Minibinder designs against ADP-ribosylation/crystallin J1 from Cytophagales

Target sequence: MKLYRPVGLKELELILAANAKAYPPRLQWQPIFYPVLNFEYARQIATRWNLDDELSGYAGFVTAFDINDAYIAQFEVQNVGAHLHNELWIPAESLAEFNTHIHGYIQVLAAYYGEKYTGKIQQTSVMAGFNAFEQLNYIAQLPKNDQAIVDVIKTDAVAIQVNFAYWQQTKQHPKTLACLQNVWQAMFPERALGVHQK

Starting binder sequence: MEELIERLKELFKKKKLSEELLEKAIDAVYSLREGEDPEKGREAYEELFERAGSDEIMDVFKGLVVVALRERKERER

All structures and effects on binding described here come from a structure prediction model, and none from a laboratory measurement.

1. Changing Leu4 to Phe in the binder's first helix is predicted to strengthen binding greatly. The model cannot place the starting binder with confidence, whereas Phe4 now rests against Trp29 and Pro31 in a target loop. An aromatic ring suits tryptophan and proline surfaces, and probably provides an anchor that leucine does not. This design becomes the reference.

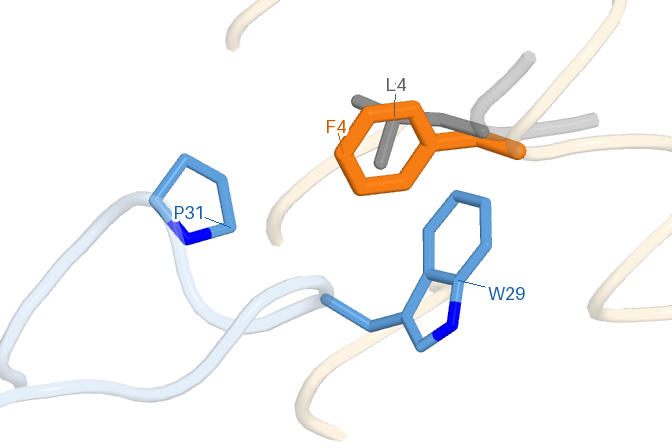
Leu4 to Phe beside target Trp29 and Pro31, with the old side chain gray, the new one orange and target residues blue. Each close-up shows one of several predicted models, with close polar atoms joined by dashes; the text counts only contacts that most of the models share.

2. With Lys15 to Leu in helix 1 and Phe49 to Leu in helix 3, predicted binding is much weaker. In the reference, Lys15 forms a salt bridge with target Asp53, while Phe49 lies against target Gln44, Arg48, Trp49 and His85 and makes a backbone hydrogen bond to that tryptophan. The binder no longer docks reliably, and losing either the charge or the ring could be responsible.

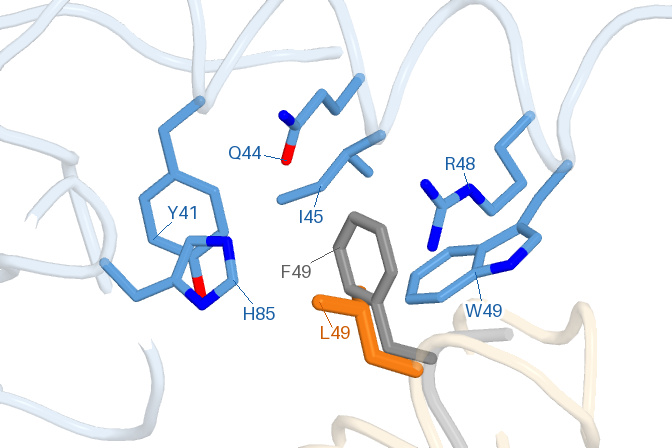
Phe49 to Leu, with target Tyr41, Gln44, Ile45, Arg48, Trp49 and His85.

3. Phe49 to Tyr, together with Glu56 to Ile in helix 4, is expected to hurt badly. No dependable binding mode remains. Tyrosine keeps the ring but adds a hydroxyl that the site may not accommodate. Isoleucine might seem a good partner for target Leu55, which Glu56 touches, but it removes a charge and is less favorable in a helix.

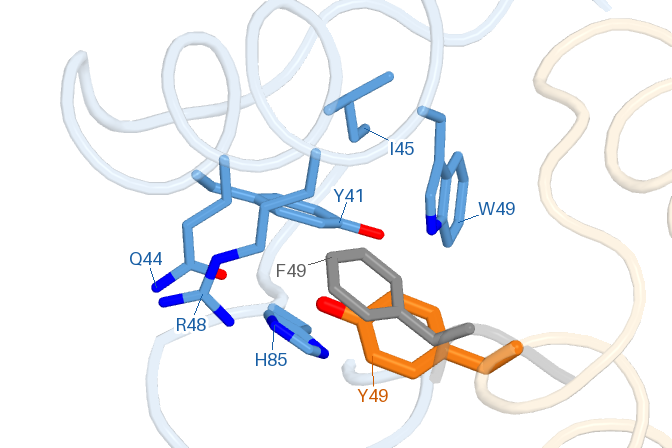
Phe49 to Tyr, with target Tyr41, Gln44, Ile45, Arg48, Trp49 and His85.

4. Asp55 to Phe and Leu69 to His, both in helix 4, are together predicted to be advantageous. Position 55 trades a hydrogen bond to target Ser56 for packing on the target's Pro6, Val7, Ile45 and Trp49, a nonpolar patch well suited to a ring. His69 gives up the leucine's contact with target Trp89. Elsewhere, the binder's Arg42 goes from packing on target Gly81 to hydrogen bonding with its backbone, and binder Asp59 and Lys62 settle against target Tyr34 and Trp89, respectively. Both substitutions enter the reference.

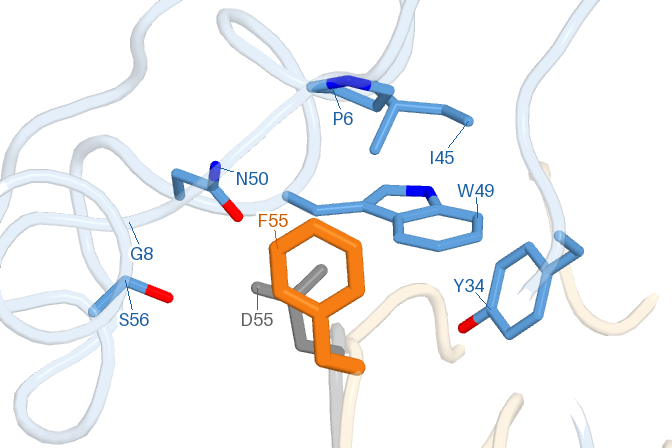
Asp55 to Phe, with target Pro6, Gly8, Tyr34, Ile45, Trp49, Asn50 and Ser56.

5. Arg42 to Gln in helix 3, combined with Glu56 to Leu, makes the binder far less likely to bind, by the model. Arg42 had hydrogen bonded to the target loop at Asn79 and Gly81, which the shorter, neutral glutamine may not reach. Glu56, beside target Leu55, again gives way to a hydrophobic residue. The docking becomes uncertain, and the two effects cannot be separated.

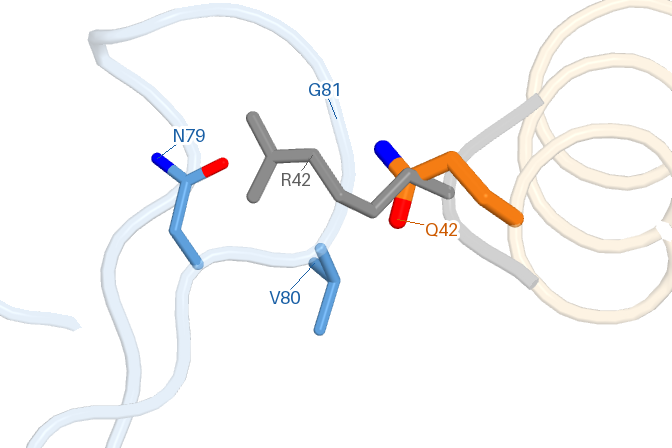
Arg42 to Gln, with target Asn79, Val80 and Gly81.

6. Arg7 to Lys in helix 1 is predicted to weaken binding. Both side chains lie on target Trp29, but arginine's flat guanidinium group may stack better on the indole ring. There are distant losses too: binder Asp59 lets go of target Tyr34, and binder Arg42 loses its hydrogen bond to the target's Gly81 backbone.

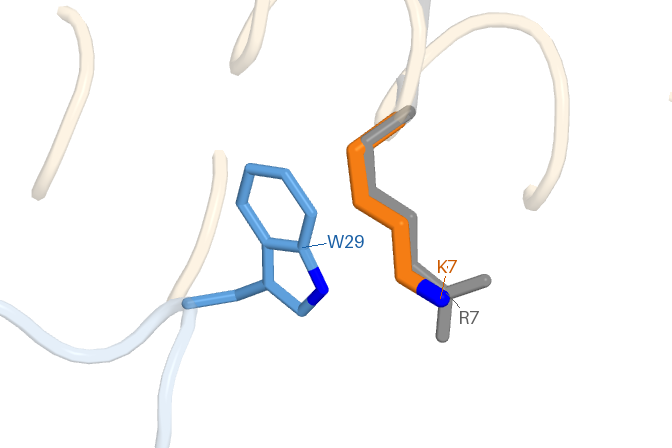
Arg7 to Lys, with target Trp29.

7. The pair Glu3 to Tyr, in helix 1, and Arg42 to Met is predicted to be severely damaging. Glu3 had rested on target Trp29, and Arg42 had bonded to target Asn79 and Gly81, but now the model finds no convincing complex. Methionine is long yet has no side-chain hydrogen bond donor, while tyrosine may crowd a tryptophan already flanked by binder Phe4 and Arg7.

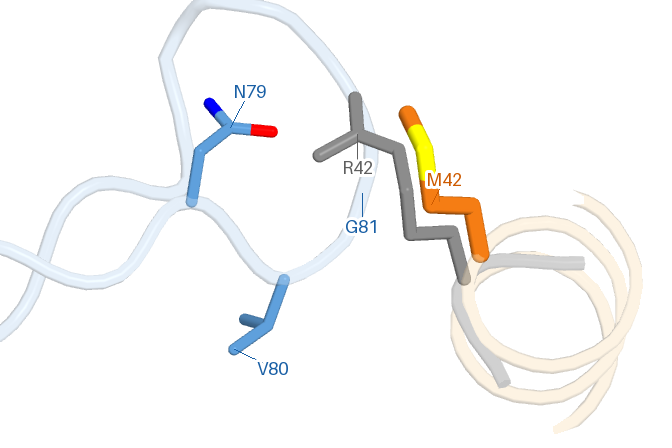
Arg42 to Met, with target Asn79, Val80 and Gly81.

8. Predicted binding is far weaker with Arg42 to Tyr and, in helix 4, Val65 to Leu. Tyr42 only grazes target Asn79, Val80 and Gly81, without the arginine's hydrogen bonds. Leu65 scarcely meets target Trp89, where valine had packed, and binder Lys62 also leaves that tryptophan. Both sites loosen, perhaps because the new shapes fit poorly.

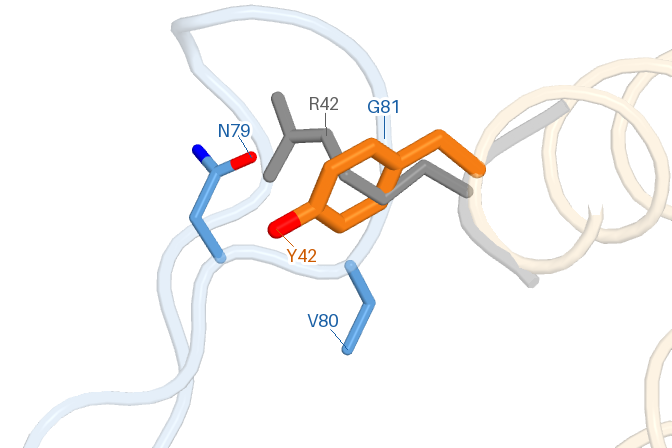
Arg42 to Tyr, with target Asn79, Val80 and Gly81.

9. Phe55 to Ala is expected to hurt. The ring's packing on target Pro6, Val7, Ile45 and Trp49 gives way to glancing contacts with target Tyr34, Trp49 and Asn50. As the only substitution here, it shows that Phe55 contributes in the model, presumably by covering nonpolar surface that a methyl group cannot.

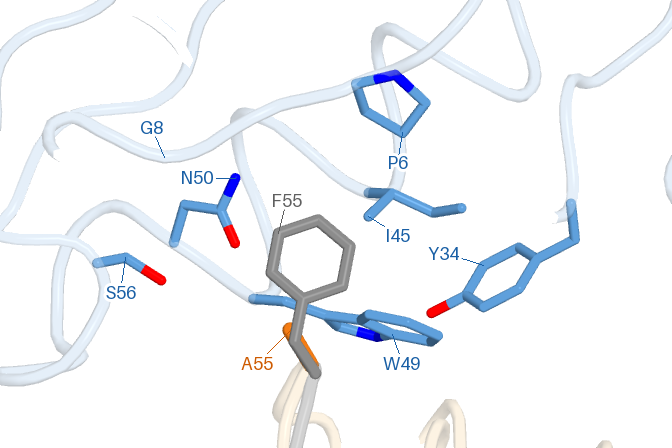
Phe55 to Ala, with target Pro6, Gly8, Tyr34, Ile45, Trp49, Asn50 and Ser56.

10. Glu46 to Met in helix 3, with Phe55 to Val, is predicted to be tolerated, leaving binding essentially unchanged. Val55 keeps only target Trp49 from the ring's patch. Met46 loses the glutamate's hydrogen bond to the target's Ala82 backbone, stays on target Gly81 and reaches target His85, from which binder Tyr45 and Phe49 withdraw. Binder Arg42 now packs on Gly81 instead of bonding to it. Valine may be large enough, or methionine may compensate for it. The reference keeps Glu46 and Phe55.

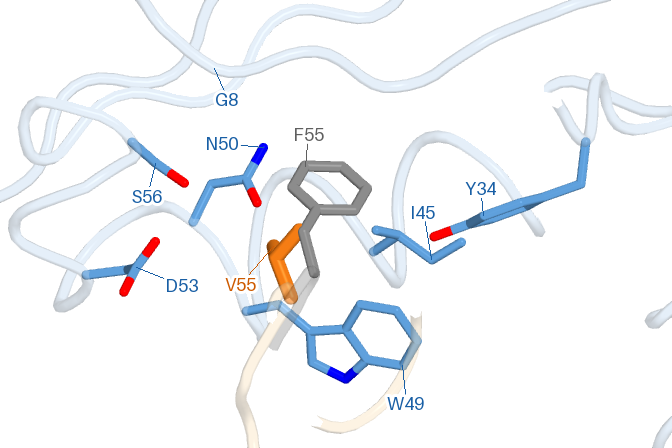
Phe55 to Val, with target Gly8, Tyr34, Ile45, Trp49, Asn50, Asp53 and Ser56.

11. With Gly63 to Leu in helix 4, the model makes binding less likely. Leucine packs on target Pro31, which glycine only brushed, but binder Phe4 loses both Pro31 and Trp29. Binder Arg42 also loses a hydrogen bond to target Asn79, despite added packing by it and binder Glu46 along that loop. The glycine probably leaves room for Phe4 to meet the target.

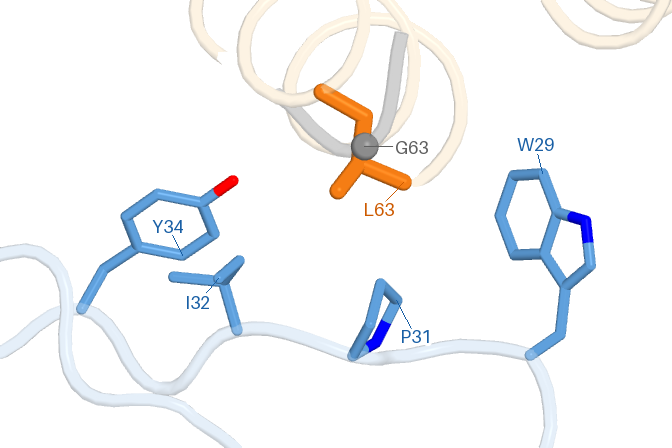
Gly63 to Leu, with target Trp29, Pro31, Ile32 and Tyr34.

12. Glu56 to Asp and Arg70 to Met, both in helix 4, are predicted to weaken binding sharply. The binder loses its defined position. Aspartate keeps the charge but has less reach toward target Leu55 and is a poorer helix former. Arg70 has no persistent target contact, so any role it plays is not evident from the interface.

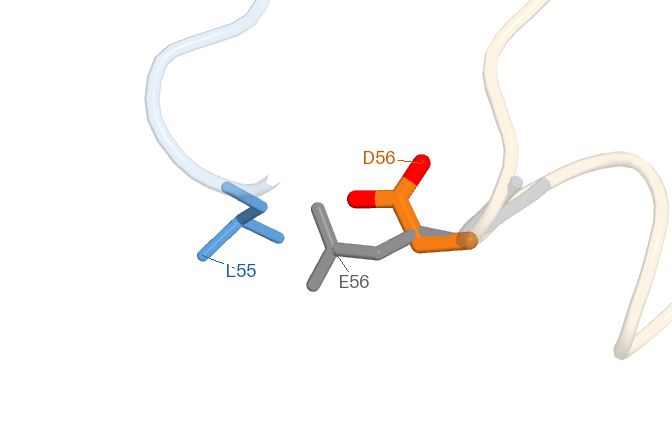
Glu56 to Asp, with target Leu55.

13. Phe49 to Tyr, now paired with Asp59 to Glu in helix 4, is expected to hurt greatly. Here too the model cannot settle on a complex. In the reference, Phe49 sits among target Tyr41, Gln44, Arg48, Trp49 and His85. Asp59 forms a salt bridge with target Arg26, and both packs and hydrogen bonds with target Gln30 and Tyr34. An extra methylene could misalign that network, although the tyrosine, shared with design 3, is also suspect.

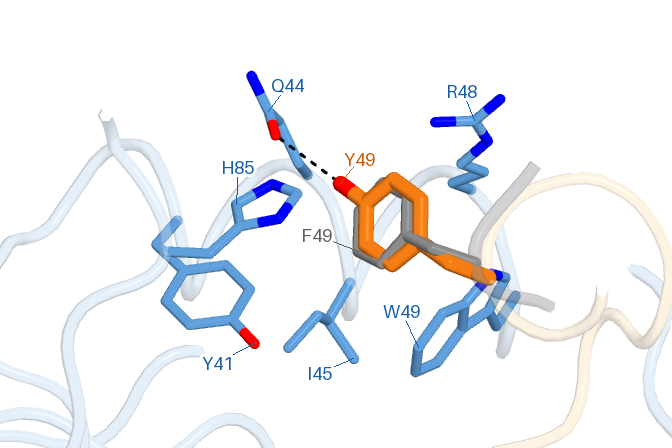
Phe49 to Tyr, with target Tyr41, Gln44, Ile45, Arg48, Trp49 and His85.

14. After Val60 to Ala in helix 4, predicted binding is much weaker. Valine has only a marginal contact with target Trp29, alanine has no lasting one, and binder Lys62 comes off target Trp89. These changes hardly explain so large an effect. Val60 may instead support the packing of the binder's own helices.

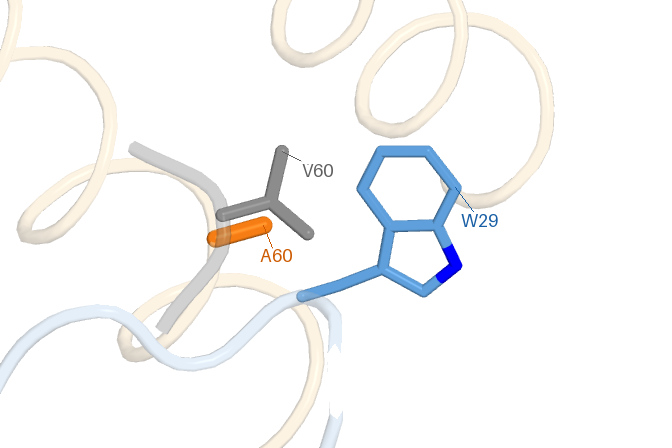
Val60 to Ala, with target Trp29.

15. Arg7 to Ser with Arg42 to Glu is predicted to be highly damaging. The binder again lacks a reliable placement. Serine is probably too short to cover target Trp29 as arginine does, and glutamate puts a negative charge and hydrogen bond acceptors where arginine had donated to target Asn79 and Gly81.

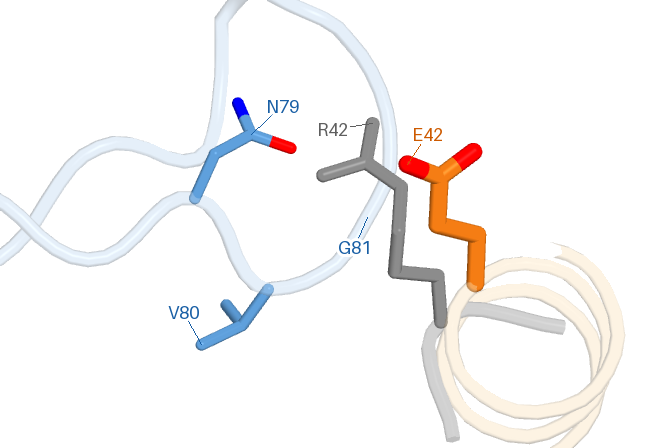
Arg42 to Glu, with target Asn79, Val80 and Gly81.

16. Arg42 to Lys and His69 to Arg are together expected to help. Lys42 gives up the arginine's backbone hydrogen bonds but keeps a bond to target Asn79 and packs along target Asn79, Val80 and Gly81. Arg69 reaches target Gln78 with a hydrogen bond, where histidine had no stable contact. Long, positive side chains appear to suit this loop, though neither substitution can take sole credit. This design becomes the reference.

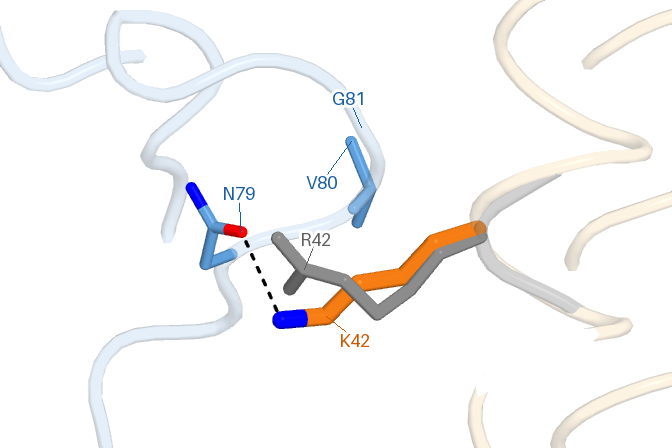
Arg42 to Lys, with target Asn79, Val80 and Gly81.

Design 16 is the best overall, carrying Leu4 to Phe, Arg42 to Lys, Asp55 to Phe and Leu69 to Arg. Its interface is modelled with confidence, and its predicted binding is far stronger than that of the starting binder.

Final binder sequence: MEEFIERLKELFKKKKLSEELLEKAIDAVYSLREGEDPEKGKEAYEELFERAGSFEIMDVFKGLVVVARRERKERER

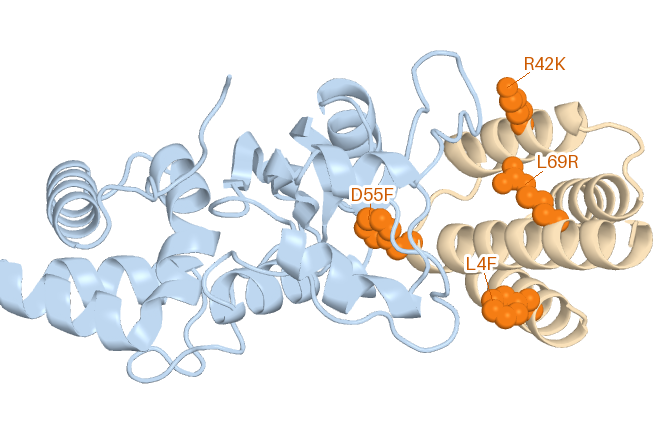
The final complex, with the target pale blue, the binder pale orange and side chains that differ from the start as orange spheres.

The predictions favor a binder that covers three target tryptophans. At target Trp29 and Pro31, they favor an aromatic ring at binder position 4, arginine at 7 and glycine at 63 to leave room. Around target Trp49, they favor binder Phe49 and a hydrophobic residue larger than alanine at 55, with phenylalanine giving the broadest packing. Binder Lys62, Val65 and Val66 cover target Trp89.

Polar contacts complete the modelled interface. Binder Asp59 engages target Arg26, Gln30 and Tyr34, while binder Glu50 and Lys62 form salt bridges with target Arg48 and Glu87, respectively. The target loop from Gln78 to Gly81 appears to prefer long, positive hydrogen bond donors, here binder Lys42 and Arg69.

Within the binder, the predictions argue against lysine at 7, alanine at 55 or 60, and leucine at 63. They also discourage neutral or acidic residues at 42 and replacing Phe49, Glu56 or Asp59, although that evidence is less certain because those substitutions all come in pairs.